Engineer: The target is a DUF4136 domain-containing protein from Bacteroidaceae, with this sequence: MKKLFFLLLLATFASCSKNDIKMLTRYNLPQNIRIDIPSDSMIVIRSSSEFDNRFKGYTDELSKIDFNKYDLAYIQGASPTGIEDFNVQWNVDTTPYELSINIKNNITTQYQIWSLAYLIAKRKNNDVVASVVYDNAIDR

The starting design is a 91-residue minibinder: DEERLKELLKKLSKEDLEKAKEYAKEVVKEAGDAPLEEVAWLVAAKVMQNIPKEGYSVGFTIFRYFANRPISHEEFKDELIELIEEAMEQQ

Backbone model:
Amino acid sequence: MKKLFFLLLLATFASCSKNDIKMLTRYNLPQNIRIDIPSDSMIVIRSSSEFDNRFKGYTDELSKIDFNKYDLAYIQGASPTGIEDFNVQWNVDTTPYELSINIKNNITTQYQIWSLAYLIAKRKNNDVVASVVYDNAIDR
Amino acid sequence: DEERLKELLKKLSKEDLEKAKEYAKEVVKEAGDAPLEEVAWLVAAKVMQNIPKEGYSVGFTIFRYFANRPISHEEFKDELIELIEEAMEQQ
Repeated sequence: MKKLFFLLLLATFASCSKNDIKMLTRYNLPQNIRIDIPSDSMIVIRSSSEFDNRFKGYTDELSKIDFNKYDLAYIQGASPTGIEDFNVQWNVDTTPYELSINIKNNITTQYQIWSLAYLIAKRKNNDVVASVVYDNAIDR
Repeated sequence: DEERLKELLKKLSKEDLEKAKEYAKEVVKEAGDAPLEEVAWLVAAKVMQNIPKEGYSVGFTIFRYFANRPISHEEFKDELIELIEEAMEQQ
């Protein structure tokens, strides 16, 4: 009885630690949201206070985030053509960690603003960078 | 960025380079107080819609290079025209 109870405690402690750094969970945004940061740039939001400040005017449309467990990566930009797809890669094997966004453009003439957001594991001293690349349809 | 735009502009005919210059002048003349991102897109759209073959790549790259720069409408126009005129001289 005591040995089985001790093994269950070890299993629960071990399950909390390793998979969190690779986590990239899509966070739903309102259509056409845009905040006061440059196009093709990212911010990482690390607290509820920062979240409320950055998303002022949108907070009723946004899900609550547990900033004890997560940080929020938010990226926005504008495209001069329509966007067919986003290919997103989360690289935690580098320093800084990298959010790589490849935007597959189509051949339309369309002013298209875009935004993406992801929950990532909370870190005390994290450098995270974004790489935003537009794949022009003509150049394919 | 700037080097990619220079490369693409060299591929345009002199006739198409003159069109691109005229689009920059027309759009900036009518821009009012619109944000530079929108002004750059309007120029890019005219290039993409009216210049065959390289028009999409040129218009795309005009937007990518200029849209977020901390410059005035007039500075945008003057710099773009300078790049176009450089491409014409290398024809």

Analyst: All structures and binding outcomes here come from a structure prediction model, and none is measured in an assay.

Engineer: The first trial makes the swaps R4L and M48Q in the binder. What happens?

Analyst: Predicted affinity falls, so the starting design remains the baseline. Arg4, in the binder's helix 1, forms a salt bridge with target Asp139 that leucine cannot make. In helix 3, Met48 rests against target Pro80, Thr81 and Thr109, whereas glutamine only hydrogen-bonds to Thr109. Binder Trp41 also loses touch with Thr109. These losses seem to outweigh new contacts from binder Tyr56 to target Asn136 and the Ala137 backbone.

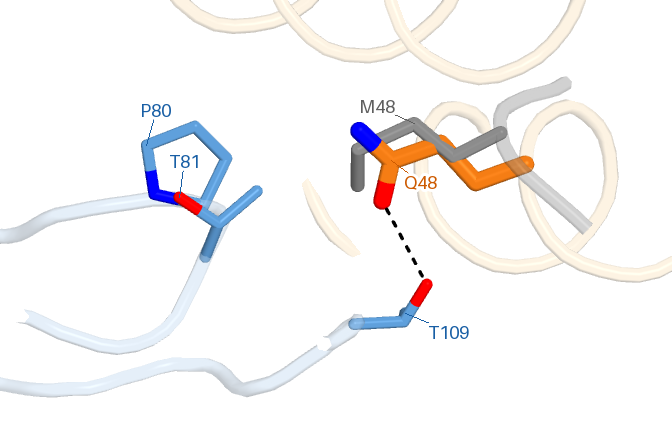
M48Q, with the old side chain in gray, the new one in orange, and target Pro80, Thr81 and Thr109 in blue. These views use one predicted model apiece and draw its polar contacts as dashes; only those that persist from model to model count as bonds in the text.

Engineer: What about R4Y with W41R?

Analyst: Predicted affinity is far lower, and the binder can no longer be placed reliably. Trp41, in helix 3, lies against target Pro80, Thr109, Gln110 and Tyr111 and hydrogen-bonds to the Pro80 backbone. A flexible, charged arginine is probably a poor substitute for that broad ring, though the salt bridge from binder Arg4 is removed too.

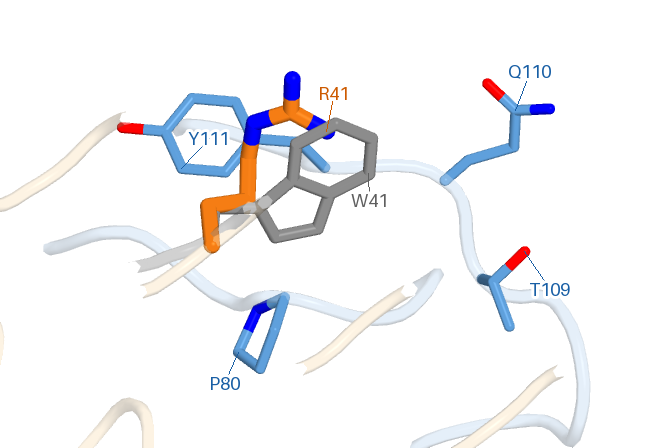
W41R beside target Pro80, Thr109, Gln110 and Tyr111.

Engineer: And W41M together with N68L?

Analyst: The modelled interaction gets much weaker, with no dependable binding geometry. Methionine is hydrophobic but lacks tryptophan's flat face, which may be what this patch needs. The other swap replaces Asn68, a polar loop residue touching target Ser39, so the blame cannot be assigned to either alone.

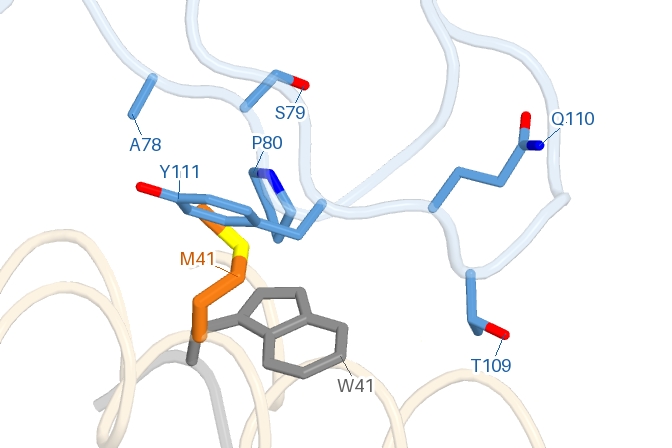
W41M among target residues including Pro80, Thr109 and Tyr111.

Engineer: How do E37D and Y56I fare?

Analyst: They are computed to be strongly unfavorable, leaving the complex uncertain. Glu37, in helix 3, forms a salt bridge with target Arg34, hydrogen-bonds to Ser39 and Tyr111, and leans on Ala78 and Tyr111. Aspartate keeps the charge but may be too short to reach those partners. In helix 4, isoleucine replaces the ring that lies against target Ile107, Thr108 and Ile138.

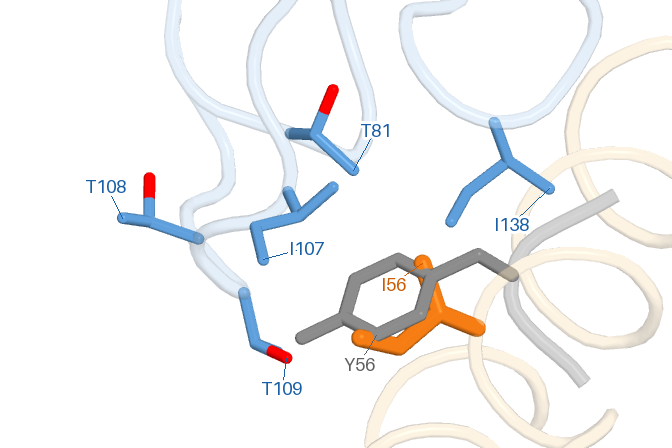
Y56I near target Ile107, Thr108 and Ile138.

Engineer: What if those positions take E37I and Y56K?

Analyst: Predicted affinity is lower. Ile37 cannot make glutamate's salt bridge or hydrogen bonds, and it only grazes target Ser39, Ala78 and Tyr111. Lys56 keeps contact with target Ile138 and hydrogen-bonds to the Ile107 backbone, but gives up the rest of tyrosine's packing. The new bond apparently does not cover the combined losses.

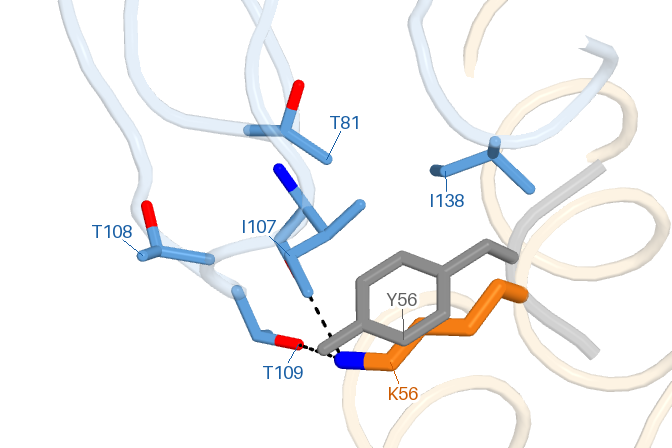
Y56K with target Ile107, Thr108 and Ile138.

Engineer: What do A45D and Q49A do?

Analyst: They are expected to reduce affinity. Both sit in helix 3 near target Thr109. Gln49 rests against that threonine, and the shorter alanine loses the contact. Position 45 only brushes it as either alanine or aspartate. The cost could come from the lost packing or from adding a charge with no partner.

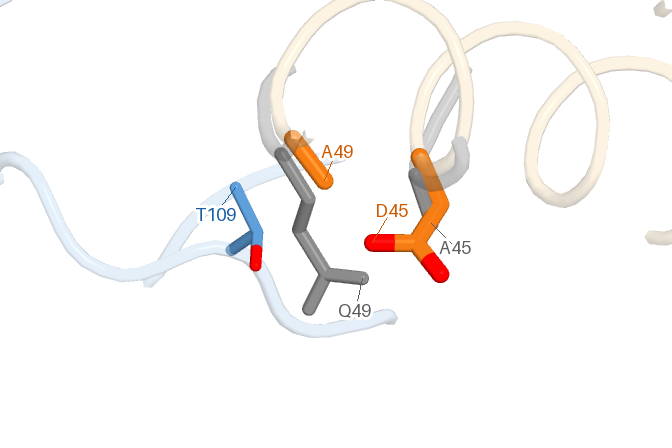
A45D and Q49A next to target Thr109.

Engineer: Next comes K53T with F63N.

Analyst: Predicted affinity falls sharply, and no trustworthy arrangement emerges. Lys53 is a loop residue with no lasting target contact, while Phe63, in helix 4, covers target Ala78, Ser79, Pro80 and Tyr111. Trading that ring for a small polar amide is the likelier cause, although the trial does not separate the swaps.

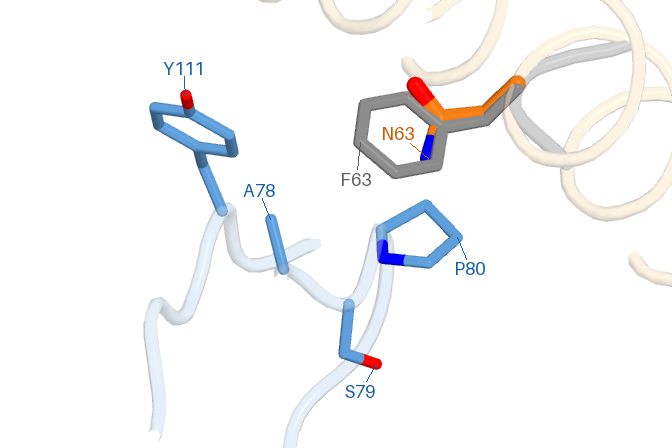
F63N overlaid on the earlier design's pose, with target Ala78, Ser79, Pro80 and Tyr111.

Engineer: How about E37G and R64P?

Analyst: The pair is computed to be highly unfavorable, and the binder's position becomes unclear. Glycine removes the side chain behind Glu37's polar network. Proline removes the salt bridge from Arg64, in helix 4, to target Asp40, along with the long chain that meets Tyr134. Both replacements also tend to destabilize helices, so the binder's fold may suffer.

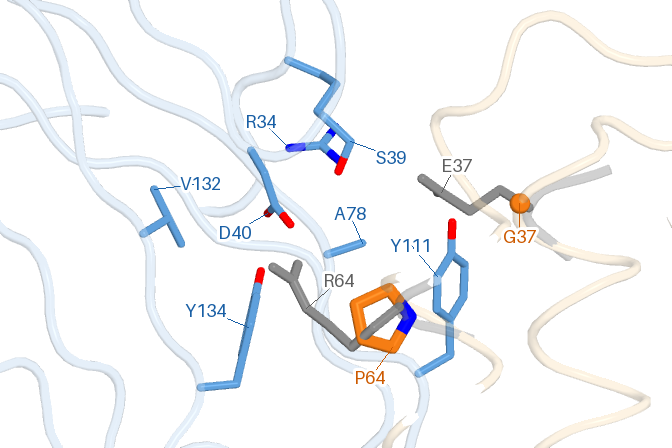
E37G and R64P with target residues including Arg34, Asp40, Tyr111 and Tyr134.

Engineer: What comes of Y56L and T61A?

Analyst: Predicted affinity rises, and both swaps enter the baseline. Leu56 stays against target Ile107 and Ile138 while letting go of Thr108. An aliphatic side chain may fit those isoleucines more neatly than tyrosine does. Position 61, also in helix 4, has no persistent target contact before or after, but alanine generally favors a helix more than threonine does. Either swap could supply the gain.

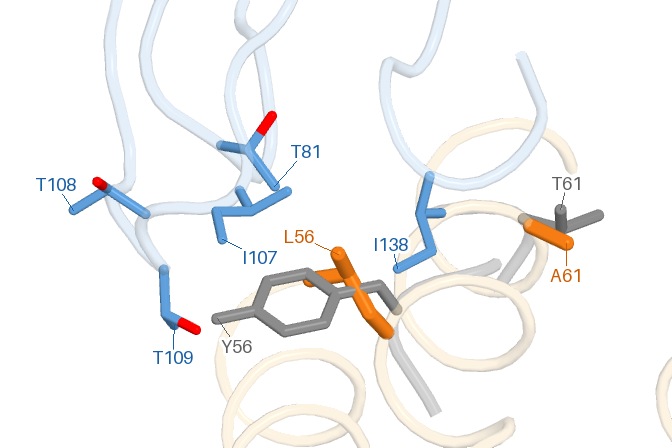
Y56L and T61A, shown with target Ile107, Thr108 and Ile138.

Engineer: From that baseline, what do Q49S and L56P give?

Analyst: The modelled interaction gets weaker. Serine scarcely reaches target Thr109, where glutamine makes steady contact. Pro56 retains target Ile138 but loses Ile107, and it may also strain helix 4. Thinner packing at both sites is a plausible explanation.

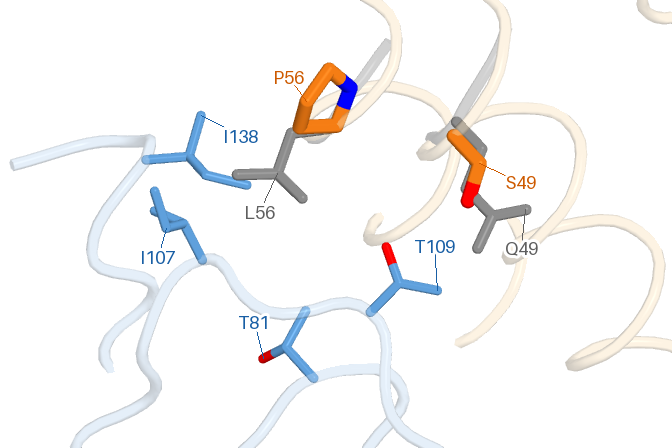
L56P and Q49S near target Ile107, Thr109 and Ile138.

Engineer: And W41L combined with F60W?

Analyst: Predicted affinity is much lower, with no convincing placement of the binder. Phe60, in helix 4, nestles among target Pro80, Thr81, Asn105, Tyr134 and Asn136, where tryptophan may be too bulky. Leucine meanwhile takes away the aromatic face at binder position 41, as arginine and methionine do.

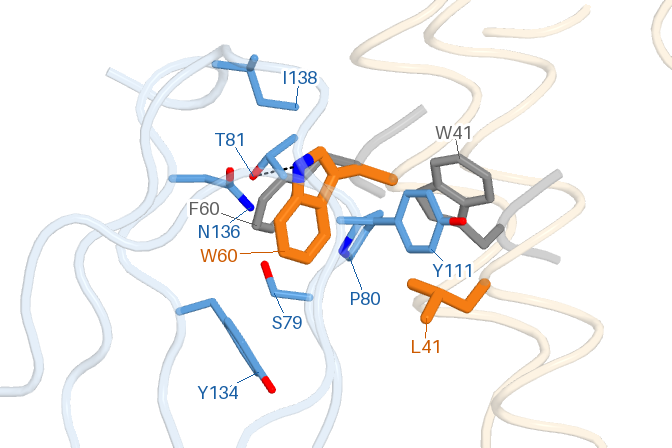
F60W and W41L amid target Pro80, Thr81, Tyr111, Tyr134 and Asn136.

Engineer: What is the result of E37F and A45L?

Analyst: They are expected to reduce affinity greatly, and the bound geometry is unresolved. Phenylalanine offers neither a charge for target Arg34 nor a hydrogen-bonding group for Tyr111. Leucine adds bulk where Ala45 just skims target Thr109, so crowding is another possibility.

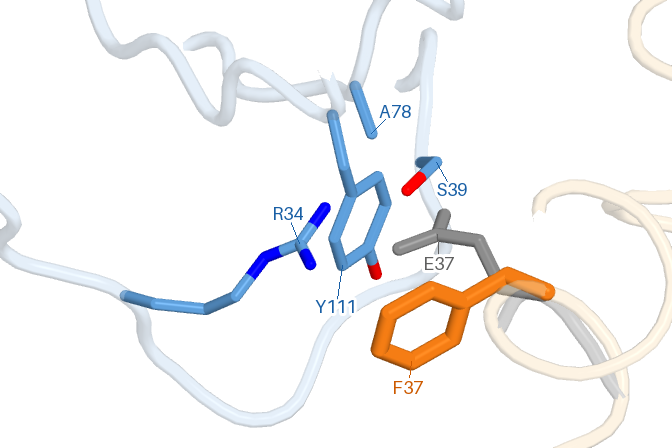
E37F superposed on the earlier design's pose, with target Arg34, Ser39, Ala78 and Tyr111.

Engineer: Suppose helix 4 takes S57W and F63I.

Analyst: Predicted affinity falls steeply, and the model cannot settle on a complex. Ser57 hydrogen-bonds to target Asp139, and a large tryptophan may not fit there. Ile63 remains hydrophobic, but probably cannot spread over target Pro80 and Tyr111 as a flat phenyl ring does.

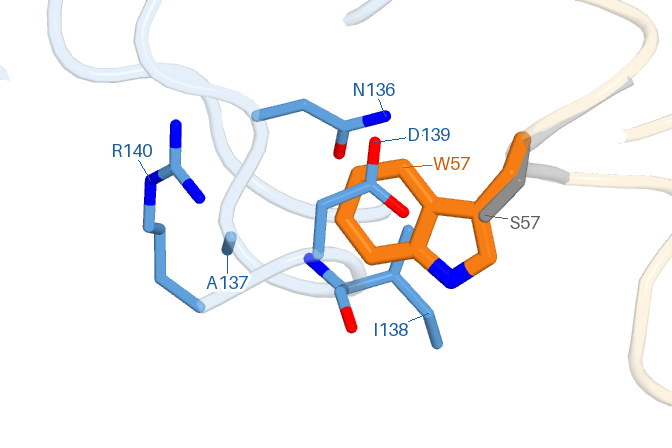
S57W laid onto the earlier design's pose, beside target residues Asn136 through Arg140.

Engineer: How do E38D and L56I compare with the baseline?

Analyst: The modelled interaction is far weaker, with no reliable structure to show why such modest swaps cost so much. Glu38, in helix 3, lies against target Tyr111, and aspartate may fall short of it. Isoleucine branches closer to the backbone than leucine, which could spoil the fit with target Ile107 and Ile138. Both trials containing Ile56 fare very poorly, but each also shortens a glutamate.

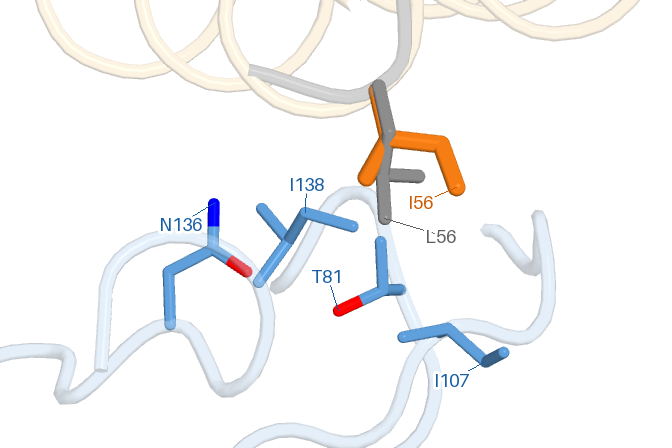
L56I placed on the earlier design's pose, near target Thr81, Ile107, Asn136 and Ile138.

Engineer: What about W41F and R64K?

Analyst: Predicted affinity is higher, and this becomes the baseline. Phe41 covers the same target residues as tryptophan without the hydrogen bond to the Pro80 backbone, suggesting that the aromatic face matters more than that bond. Lys64 keeps the salt bridge to target Asp40 and the contact with Tyr134, and adds a hydrogen bond to the Ala78 backbone. The pair gains even though binder Ser57 loses its bond to target Asp139.

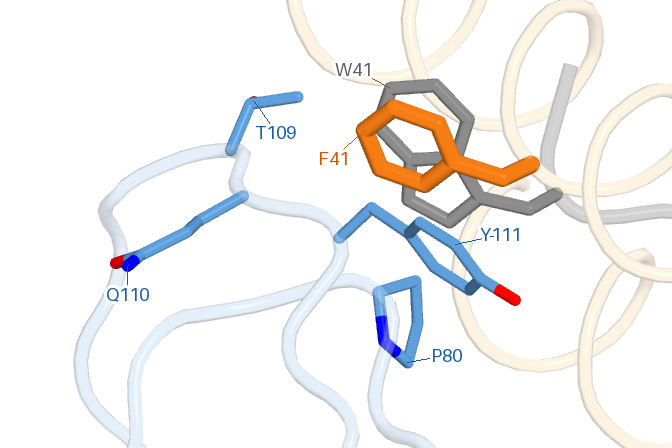
W41F against target Pro80, Thr109, Gln110 and Tyr111.

Engineer: What happens with M48I and the reversal K64R?

Analyst: That combination is computed to be unfavorable. Arginine still meets target Asp40 and Tyr134 but lacks the bond to the Ala78 backbone. Ile48 makes only glancing contact with target Pro80 and Thr109, where the longer methionine sits firmly. This fits a preference for lysine at binder position 64, though the looser packing could also account for it.

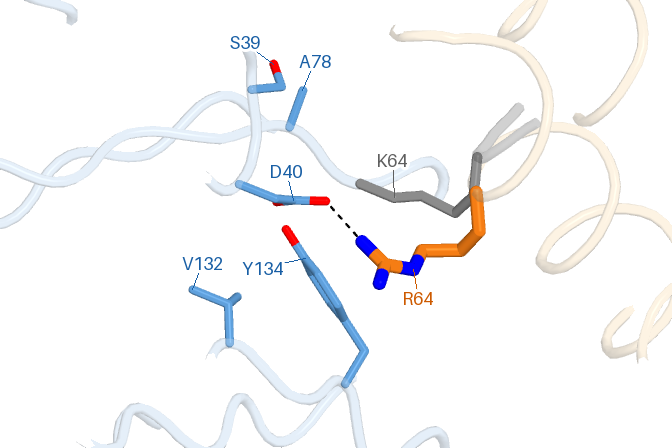
K64R with target Asp40, Ala78 and Tyr134.

Engineer: And E37R with E38I?

Analyst: Predicted affinity falls a long way, and the docking is uncertain. Arg37 would put a positive charge next to target Arg34, probably turning attraction into repulsion. At the same time, a branched isoleucine replaces the glutamate at position 38 that leans on target Tyr111.

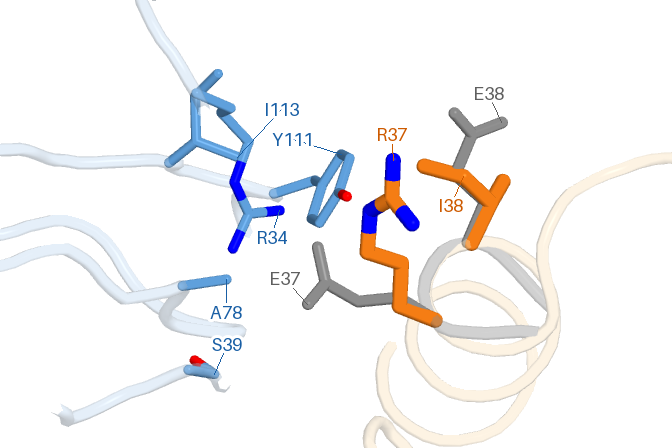
E37R and E38I overlaid on the earlier design's pose, with target Arg34, Ser39 and Tyr111.

Engineer: Where do Q49R and F60S lead?

Analyst: To a much weaker modelled interaction, with no well-defined binding mode. Serine is small and polar, so it would likely leave a gap where Phe60 fills the space among target Pro80, Tyr134 and their neighbors. Arg49 brings extra length and charge near target Thr109 and may contribute as well.

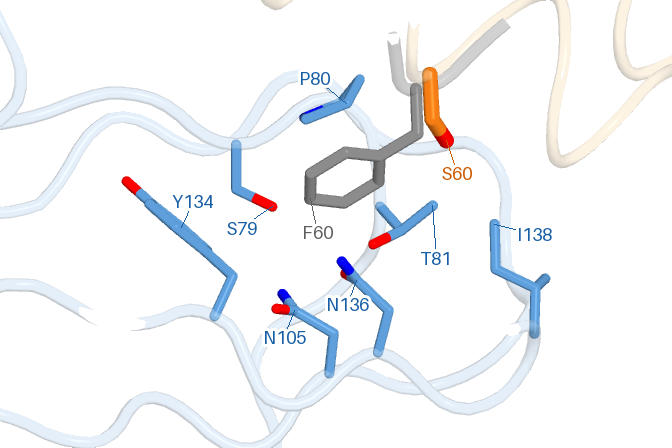
F60S among target Pro80, Thr81, Asn105, Tyr134 and Asn136.

Engineer: What do A67E and R69A do?

Analyst: They are expected to enhance affinity, and both join the baseline. Ala67, in helix 4, has no stable target contact, whereas glutamate reaches target Ser39, touching it and forming a hydrogen bond. Binder Asn68 also gains contact with target Pro38. These additions may outweigh the nearness of Glu67 to the like-charged target Asp40. Loop position 69 makes no regular contact either way, so any effect there is presumably indirect.

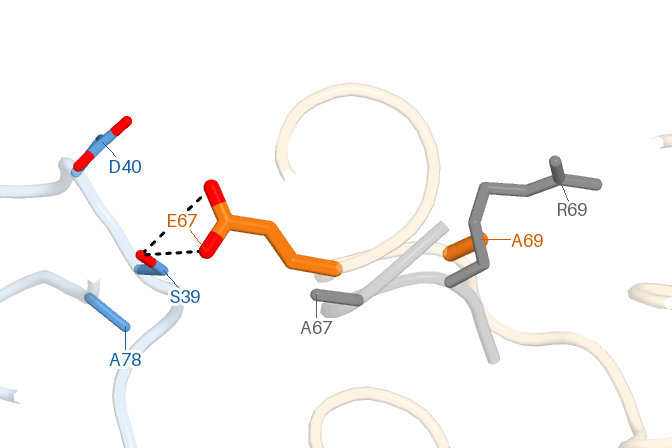
A67E and R69A with target Ser39, Asp40 and Ala78.

Engineer: Which design is best overall?

Analyst: The one carrying W41F, Y56L, T61A, R64K, A67E and R69A. Its predicted affinity is far higher than the starting design's, and its interface is modelled with confidence.

Its sequence is: DEERLKELLKKLSKEDLEKAKEYAKEVVKEAGDAPLEEVAFLVAAKVMQNIPKEGLSVGFAIFKYFENAPISHEEFKDELIELIEEAMEQQ

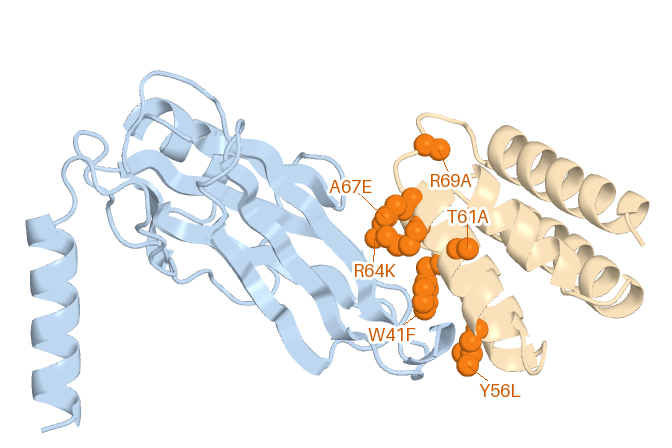
The whole final complex, with the target in pale blue, the binder in pale orange and the side chains that differ from the start as orange spheres.

Engineer: So what does this target want from a binder?

Analyst: The swaps come in pairs, so preferences at single positions are inferences. The predictions favor an aromatic core, with binder Phe41, Phe60 and Phe63 gathered around target Pro80 and reaching Tyr111 or Tyr134. Beside it, they favor long side chains at binder Met48 and Gln49 for target Thr109, and leucine at position 56 for target Ile107 and Ile138.

Around that core, they favor matched charges with enough reach: binder Glu37 to target Arg34, binder Lys64 to target Asp40 and the Ala78 backbone, and binder Arg4 to target Asp139. Binder Glu38 rests on target Tyr111, while binder Glu67 and Asn68 extend the interface to the target loop at Pro38 and Ser39.

The predictions argue against losing any of the core rings, enlarging Phe60, or shortening, neutralizing or reversing the charge of Glu37. They also suggest avoiding proline or glycine in the contacting helices, and isoleucine at positions 48 and 56, where hydrophobicity without the matching shape appears not to be enough.